# Changing an antibody Fv against a bacterial plasmid stabilisation system protein

The target is a bacterial plasmid stabilisation system protein: MYLVELMPKAIKDLKNIPKPQARKIVDKIQVLENGLTGNIKKLTNFSPEYRLRIGNYRVLFEIEDHTILIYRVLHRKTAYTQR

The starting Fv, with heavy (HC) and light (LC) chains each numbered sequentially: VH: EVQLVESGGGLVQPGGSLRLSCAASGFNMLIHKLNWVRQAPGKGLEWVGEIGNFIFDYTTHYAESVKGRFTISRDDSKNSLYLQMNSLKTEDTAVYYCARKIKPKYNSDDYTPSIDPWGQGTTVTVSS VL: DIVMTQTPLSLSVTPGQPASISCKSSQSLLNSDGNTQLNWVLQKPGQSPQRLIYEVSNRASGVPDRFSGSGSGTDFTLKISRVEAEDVGVYYCMQLLRNITFGQGTKLEIK

In silico complex, binder last:
Amino acid sequence: MYLVELMPKAIKDLKNIPKPQARKIVDKIQVLENGLTGNIKKLTNFSPEYRLRIGNYRVLFEIEDHTILIYRVLHRKTAYTQR
Amino acid sequence: EVQLVESGGGLVQPGGSLRLSCAASGFNMLIHKLNWVRQAPGKGLEWVGEIGNFIFDYTTHYAESVKGRFTISRDDSKNSLYLQMNSLKTEDTAVYYCARKIKPKYNSDDYTPSIDPWGQGTTVTVSS
Amino acid sequence: DIVMTQTPLSLSVTPGQPASISCKSSQSLLNSDGNTQLNWVLQKPGQSPQRLIYEVSNRASGVPDRFSGSGSGTDFTLKISRVEAEDVGVYYCMQLLRNITFGQGTKLEIK
């Protein structure tokens, strides 16, 4: 079981995504409460360390104890650009 | 542990008003839709209404029997759900439950709605 | 509103015997995504409702395998292969396709 927290930028990202896609993304984020399932990859030399793939979008997150911290929700074309 | 706890029930006269609260713990309410369900004494379960999460713009839906009299609201920063009941009638006498909508996985790639958990309930009695 | 109709409304069963509850919906519960949004809920005496089965046949966590759900479209069945004393309570079918509606409930008692 995980507590899922959405950081302010992730909330803003979701509000700027077309509603049908944003709703599907939030549904899949909700599933993380039950475990690390879905198309998850640990990223090398990147922060945040984890991404969940949902169609053309990437959910960037970290894990601290039993808390999943959702930092960004970005289109695949912009998700891995230099900070 | 994941919990919902209702409060604010009591005795009220017909035509009166009452506000119920539902406190969530063990999960972040922000990403869930939430529901109110009631059960009149000796009767079955009756859906009262639902409020969407932030991505659904907190849109509400109500059973016809309460439309125009009841208002569902939420405060995600307090992890709390509310039911404002106005113009109460004797037929509104019931135990009121809050309940969380979830999306469990039912096959490798697909999800379906369900309800879990349910709160313990709070009793509203509308009587002269 | 989608109307949910349960039969029987009351069931008295000898321990160890099977039980079967029928639920019919006024319209198909199949979603455009391909899932059928039919759940079963159990309310034990003096308790809050609890999730039993979701998407027709999937048992919730902790639900014994003597419980099984089946059906499609508008016709659904909950079966208990061998009824135990702890199974007493009221069983509701519930649709989530358009808002939420419940069947009338089936009270299961031990004879």
């Amino acid at each position: 079981m995980y507590l899922v927290e959405l950081m302010p930028k992730a909330i803003k990202d979701l509000k700027n995504i077309p509603k049908p896609q944003a709703r599907k993304i939030v549904d899949k984020i909700q599933v993380l409460e039950n475990g690390l399932t879905g198309n998850i990859k640990k990223l090398t030399n990147f922060s945040p360390e984890y991404r969940l793939r949902i169609g053309n979008y990437r959910v960037l997150f970290e894990i601290e104890d039993h808390t999943i911290l959702i930092y960004r929700v970005l289109h695949r074309k912009t998700a891995y650009t230099q900070r | 542990e994941v919990q919902l706890v209702e409060s604010g029930g009591g005795l009220v006269q017909p035509g009166g008003s009452l506000r119920l609260s539902c406190a969530a713990s063990g999960f972040n309410m922000l990403i869930h839709k939430l529901n109110w369900v009631r059960q009149a004494p000796g009767k079955g379960l009756e859906w009262v209404g639902e409020i969407g999460n932030f991505i659904f713009d907190y849109t509400t839906h109500y059973a016809e029997s309460v439309k125009g009299r009841f208002t569902i609201s939420r405060d995600d920063s307090k992890n709390s759900l509310y039911l404002q009941m106005n113009s109460l009638k004797t037929e509104d006498t019931a135990v009121y439950y809050c309940a969380r909508k979830i999306k469990p996985k039912y096959n490798s790639d697909d999800y379906t709605p369900s309800i879990d958990p349910w709160g313990q309930g709070t009793t509203v009695t509308v009587s002269s | 509103d989608i109307v949910m109709t349960q039969t029987p409304l009351s069931l008295s069963v000898t321990p160890g015997q099977p039980a079967s509850i029928s639920c019919k919906s006024s319209q198909s519960l199949l979603n455009s995504d391909g899932n059928t949004q039919l759940n079963w809920v159990l309310q034990k005496p003096g308790q809050s409702p609890q999730r039993l089965i979701y998407e027709v046949s999937n048992r919730a966590s902790g639900v014994p395998d003597r419980f099984s759900g089946s059906g499609s479209g508008t016709d659904f069945t909950l079966k208990i292969s061998r009824v135990e004393a702890e199974d007493v309570g009221v069983y509701y079918c519930m649709q989530l396709l358009r808002n939420i509606t419940f069947g009338q409930g089936t009270k299961l008692e031990i004879k």

All structures and binding outcomes here are computed predictions, and none has been measured.

## Round 1: HC I31R/D109Q

HC Ile31, in CDR-H1, rests against target Val4, Leu6, Val26 and Gln30, and its backbone hydrogen-bonds to Gln30. HC Asp109, in CDR-H3, has no stable contact.

Predicted affinity after I31R/D109Q stands far below that of the starting design, which remains the parent. No reliable binding pose emerges, plausibly because a long, charged arginine fits poorly in a largely hydrophobic patch.

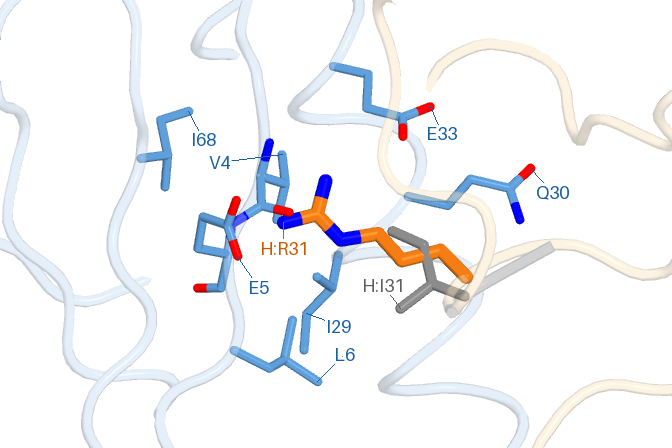
HC I31R laid onto the parent's pose, with the old side chain gray, the new one orange and target residues, including Val4, Leu6 and Gln30, blue. Throughout, dashed lines are the polar contacts of just the one model drawn; only those that persist from model to model count as bonds in the text.

## Round 2: HC N28G/H32F/F54Y

In CDR-H1, HC Asn28 hydrogen-bonds to the target's Val4 backbone, and HC His32 to target Gln30 and Glu33. HC Phe54, in CDR-H2, touches target Leu6, Ile11 and Leu14.

In short, the prediction is much worse. The pose shifts: HC Tyr54 leaves Leu6 and Ile11 and bonds to Leu14's backbone, while HC Gly28 and Phe32 lose the old hydrogen bonds. The added hydroxyl may pull the ring from its hydrophobic seat.

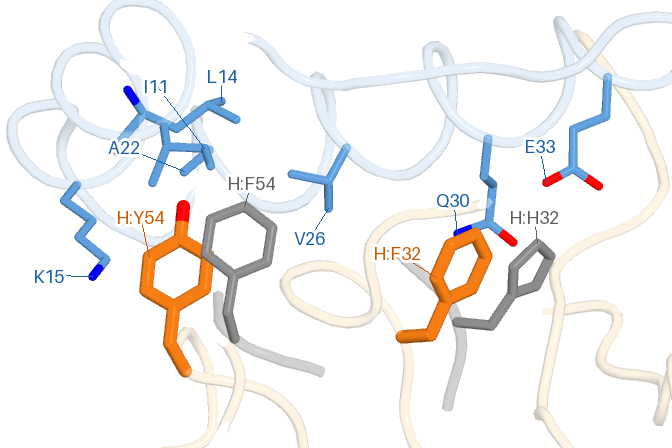
HC F54Y and H32F with target Ile11, Leu14, Lys15, Gln30 and Glu33.

## Round 3: HC F54Q/D57Q/K103Y

Near the hydrophobic contact of HC Phe54, HC Asp57 forms a salt bridge with target Lys19. HC Lys103, in CDR-H3, forms another with target Asp27.

Modelled with the target, this variant seems a far weaker binder. It cannot be placed with confidence, probably because hydrophobic packing and charge pairing disappear together.

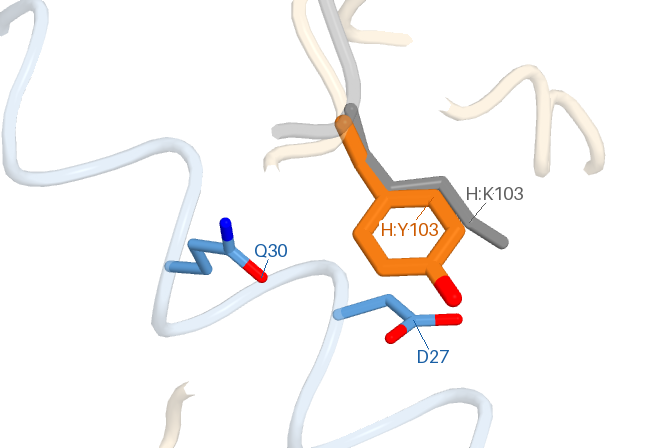
HC K103Y with target Asp27 and Gln30.

## Round 4: HC F27S/N28H/H32Y

HC Phe27 only grazes target Leu3 and Glu33, while HC Asn28 and His32 bond to target Val4, Gln30 and Glu33.

Relative to the parent, these changes sharply lower predicted affinity. HC Ser27 and Tyr32 both bond to Glu33, and HC His28 lies against target Leu3 and Glu5. These gains may not repay the lost side-chain bonds to Val4 and Gln30.

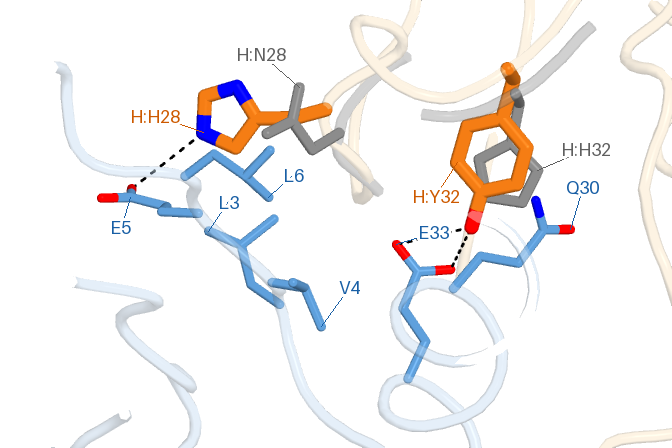
HC N28H and H32Y with target Leu3, Val4, Glu5, Gln30 and Glu33.

## Round 5: HC H32Y/I55V/F56L

HC His32 changes alongside two CDR-H2 residues. HC Ile55 touches target Leu14, Ala22, Arg23 and Val26, and HC Phe56 leans on Arg23.

Computed affinity falls far below the parent's. HC Val55 packs only against Ala22 and makes a backbone bond to target Lys19, while HC Leu56 keeps Arg23. HC Tyr32 bonds to target Glu33 but not Gln30, and HC Asn28 releases target Val4. Thinner packing and lost bonds may both contribute.

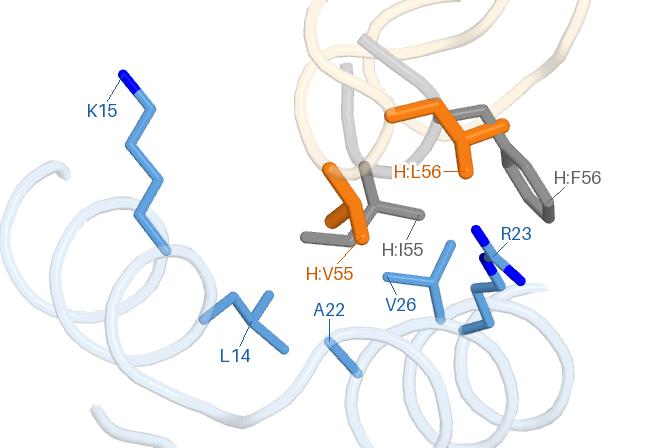
HC I55V and F56L with target Leu14, Ala22, Arg23 and Val26.

## Round 6: HC I31S/K103W

HC Ile31 covers the patch around target Leu6 and Val26, and HC Lys103 pairs with target Asp27.

The computed verdict is far worse, with no dependable pose. Serine is probably too small and polar for the patch, and tryptophan brings bulk without a matching charge.

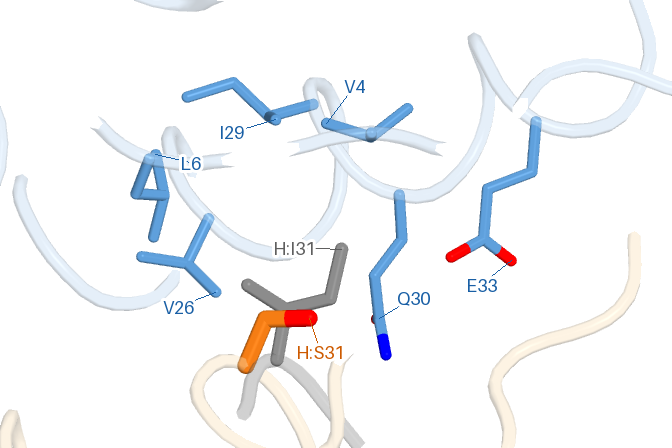
HC I31S with target Val4, Leu6, Val26 and Gln30.

## Round 7: HC H32F/D57Y

HC His32 bonds to target Gln30 and Glu33, and HC Asp57 pairs with target Lys19.

The modelled variant appears to bind more weakly. HC Phe32 rests on Gln30 and HC Tyr57 on Lys19, while HC Asn28 and Ile31 lose their hydrogen bonds. Ring packing seems a poor substitute for the salt bridge.

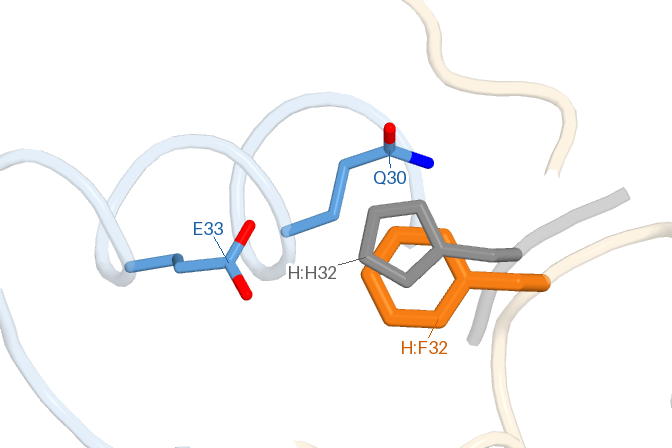
HC H32F with target Gln30 and Glu33.

## Round 8: HC H32S/I102N

HC His32 both packs and bonds with target Gln30 and Glu33, whereas HC Ile102, in CDR-H3, merely brushes Gln30.

With the parent as baseline, H32S/I102N greatly lowers predicted affinity. HC Ser32 keeps a bond to Gln30 and HC Asn102 stays marginal, but the backbones of HC Ile31 and Lys103 lose their bonds to Gln30. Bulk at HC position 32 may help keep these loops seated.

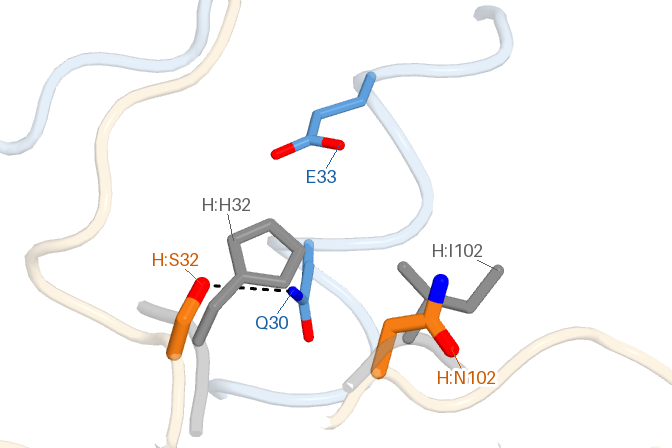
HC H32S and I102N with target Gln30 and Glu33.

## Round 9: HC H32F/I55V/Y111F

HC His32 engages target Gln30 and Glu33, and HC Ile55 touches target Leu14, Ala22, Arg23 and Val26. HC Tyr111, in CDR-H3, lies on target Lys28 and Val31.

Predicted affinity stands above the parent's, so this variant becomes the parent. HC Phe32 touches Gln30 and HC Phe111 touches Val31. HC Val55 keeps Arg23 and Val26 and adds a backbone bond to Arg23. H32F and I55V each appear in earlier losing variants, so the benefit probably depends on the combination or on Y111F.

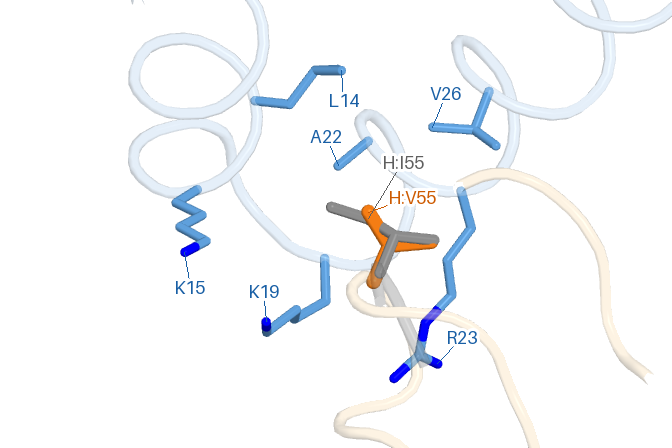
HC I55V with target Leu14, Ala22, Arg23 and Val26.

## Round 10: HC F32M/F56S/D57R

HC Phe32 sits on target Gln30, HC Phe56 on target Arg23, and HC Asp57 pairs with target Lys19.

Put briefly, predicted binding is much worse. HC Met32 retains Gln30, but HC Ser56 only skims Lys19, HC Arg57 finds no lasting partner, and HC Val55 loses its backbone bond. Placing a positive charge near Lys19 is a likely cost.

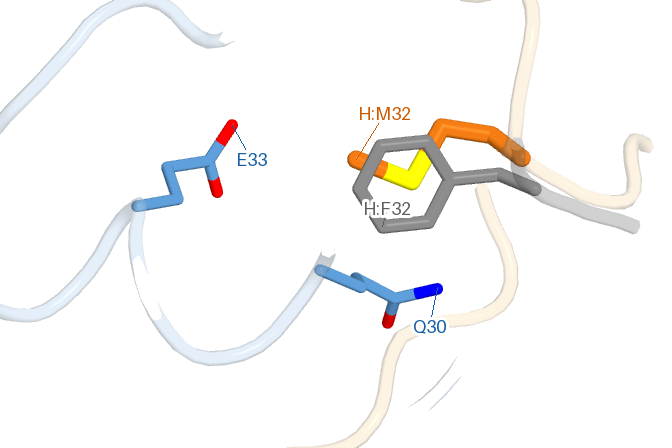
HC F32M with target Gln30 and Glu33.

## Round 11: HC N28P/F56G/S108P

HC Asn28 now bonds to target Glu5, and HC Phe56 touches target Arg23. HC Ser108, in CDR-H3, has no consistent contact.

As modelled, the variant binds about as well as the parent, which is kept. HC Pro28 meets target Val4 and Leu6, while HC Gly56 and Pro108 hold no contact. Either the Phe56 ring matters little, or gains such as HC Tyr106 reaching target Lys28 offset its loss.

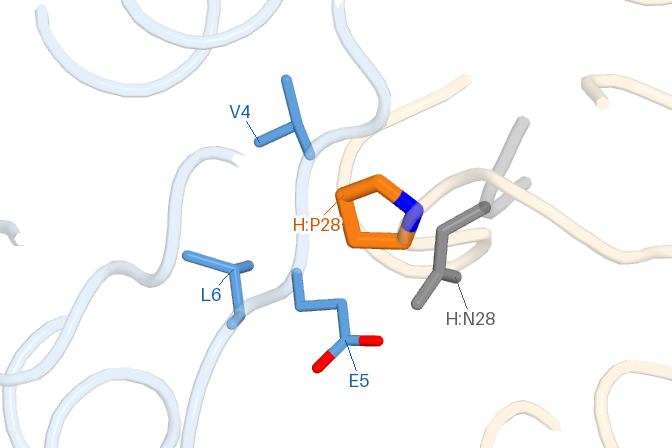
HC N28P with target Val4, Glu5 and Leu6.

## Round 12: HC K103A/K105E

HC Lys103 pairs with target Asp27 and bonds through its backbone to target Gln30. Nearby HC Lys105 has no stable partner.

Against the parent, K103A/K105E lowers expected affinity. HC Ala103 keeps only the backbone bond, and HC Glu105 scarcely reaches target Val31. Losing the salt bridge while making the loop more negative may be unfavorable near Asp27.

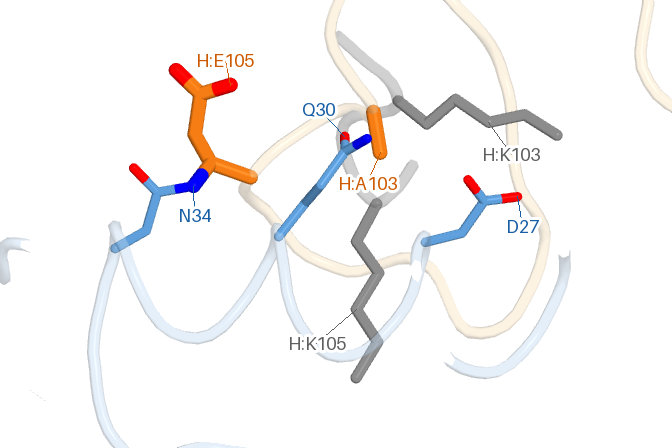
HC K103A and K105E with target Asp27, Gln30 and Asn34.

## Round 13: HC K103A/P113Y

HC Lys103, the partner of target Asp27, now changes with HC Pro113, a CDR-H3 residue without lasting target contact.

Computed affinity rises above the parent's, and both changes are carried forward. HC Tyr113 hydrogen-bonds to Asp27, and HC Ala103 nestles against target Gln30. The HC Pro104 backbone bonds to target Asn34, and HC Tyr106 meets target Lys28 and Val31. Comparison with round 12 suggests that tyrosine takes over at Asp27, although neither change is tested alone.

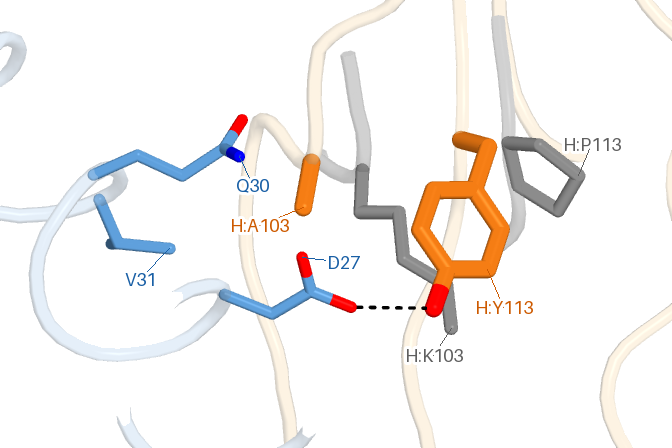
HC K103A and P113Y with target Asp27, Gln30 and Val31.

## Round 14: HC F56M/D109F

HC Phe56 touches target Arg23. In the new parent, HC Asp109 forms salt bridges with target Lys24 and Lys28.

The prediction, summed up, is far worse. HC Met56 preserves the Arg23 contact, but HC Phe109 disengages and HC Val55 loses its backbone bond. The missing salt bridges are the likeliest cause, which suggests that an initially idle position can become important as its loop changes.

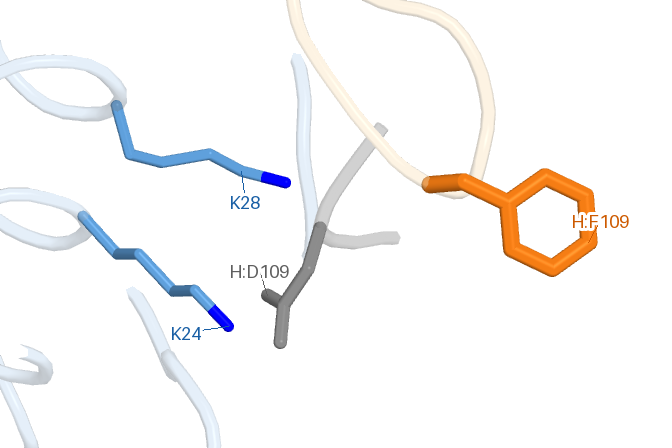
HC D109F with target Lys24 and Lys28.

## Round 15: HC I31H/F56Q/F111D

HC Ile31 contacts target Leu6, Val26 and Gln30, and HC Phe56 contacts target Arg23. HC Phe111 now spans target Lys24, Asp27 and Lys28.

This variant is modelled as a much weaker binder and has no trustworthy pose. Histidine probably suits the hydrophobic patch poorly, while HC Asp111 gives up a ring and could repel Asp27.

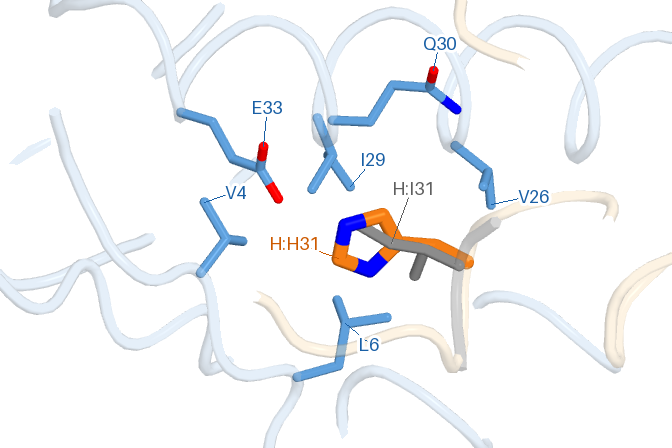
HC I31H with target Val4, Leu6, Val26 and Gln30.

## Round 16: HC G26R/F56N

HC Gly26, in CDR-H1, lightly touches target Leu3, and HC Phe56 rests on target Arg23.

G26R/F56N keeps predicted affinity near baseline, and the parent stays. HC Arg26 and Asn56 only graze those same residues, further evidence that the ring on Arg23 may be dispensable.

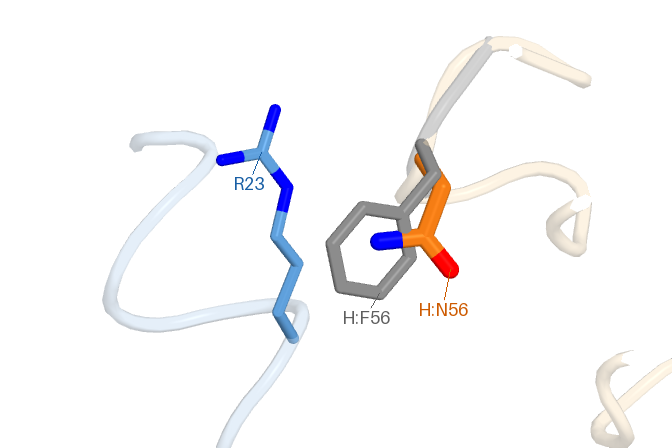
HC F56N with target Arg23.

## Round 17: HC F54A/F56M/D57S

HC Phe54 lies against target Leu6, Leu14 and Lys15, while HC Phe56 and Asp57 engage target Arg23 and Lys19 respectively.

Expected affinity drops far below the parent's, and no convincing pose is found. As in round 3, CDR-H2 probably suffers from losing its hydrophobic anchor and salt bridge at once.

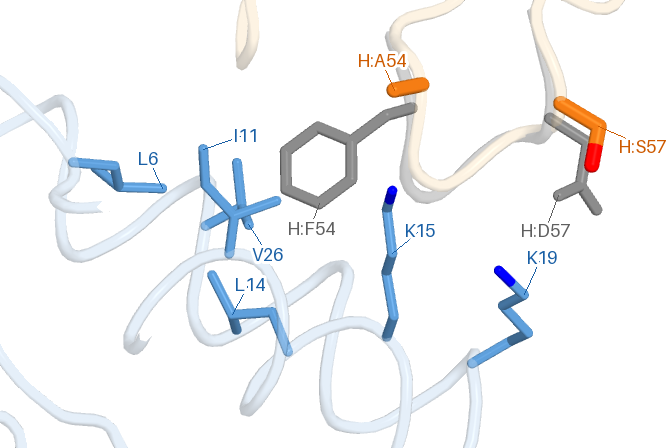
HC F54A and D57S laid onto the parent's pose, with target Leu6, Leu14, Lys15 and Lys19.

## Round 18: HC D57G/R100K/I102T

HC Asp57 pairs with target Lys19. In CDR-H3, HC Arg100 pairs with target Glu33, and HC Ile102 skims target Gln30.

In a word, the prediction is worse, so the parent stays. HC Lys100 preserves its salt bridge and HC Thr102 adds a bond to Glu33, but HC Gly57 loses Lys19. That loss seems to outweigh the gain.

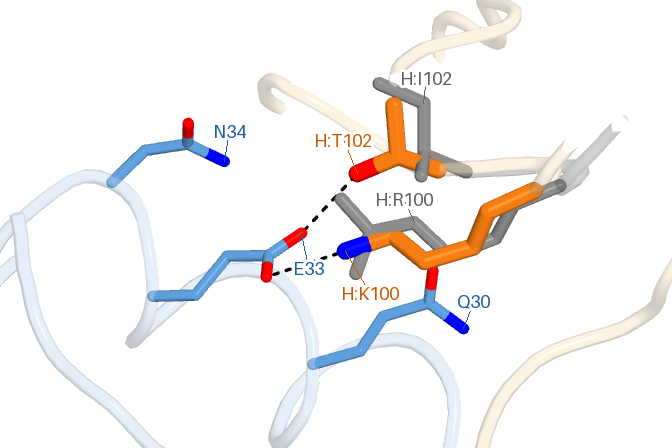
HC I102T and R100K with target Gln30, Glu33 and Asn34.

## What the predictions favor

The best design comes from round 13. It carries HC H32F/I55V/K103A/Y111F/P113Y with an unchanged LC and is predicted to bind far better than the start.

Its sequence: VH: EVQLVESGGGLVQPGGSLRLSCAASGFNMLIFKLNWVRQAPGKGLEWVGEIGNFVFDYTTHYAESVKGRFTISRDDSKNSLYLQMNSLKTEDTAVYYCARKIAPKYNSDDFTYSIDPWGQGTTVTVSS VL: DIVMTQTPLSLSVTPGQPASISCKSSQSLLNSDGNTQLNWVLQKPGQSPQRLIYEVSNRASGVPDRFSGSGSGTDFTLKISRVEAEDVGVYYCMQLLRNITFGQGTKLEIK

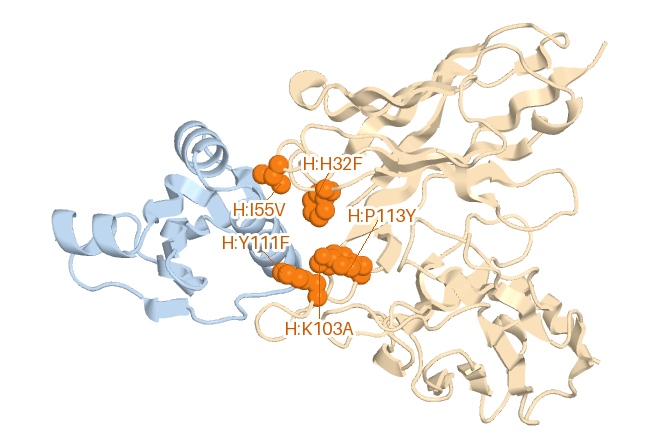
The final complex, with the target pale blue, the binder pale orange and side chains that differ from the start as orange spheres.

The modelled interface rests on the three HC loops. Because every round combines changes, preferences at single positions are inferences.

The predictions favor hydrophobic side chains over target Leu6, Ile11, Leu14 and Val26, supplied by HC Leu30, Ile31, Phe54 and Val55. Every variant replacing the branched HC Ile31 or the aromatic HC Phe54 fares far worse.

Around that patch they favor complementary charges: HC Asp57 facing target Lys19, HC Asp109 facing target Lys24 and Lys28, and a basic residue at HC position 100 facing target Glu33. Target Asp27 seems content with a hydrogen bond from HC Tyr113 when HC position 103 is small. Along the same helix, HC Phe32, Tyr106 and Phe111 provide aromatic packing, and the backbones of HC Ile31 and Ala103 hold target Gln30.

HC positions 26, 28, 56 and 108 look more forgiving, since each changes in a neutral variant. The predictions argue against polar or undersized residues at HC positions 31 and 54, against serine or tyrosine at HC position 32 in the combinations tried, and against removing the acids that face the target's lysines.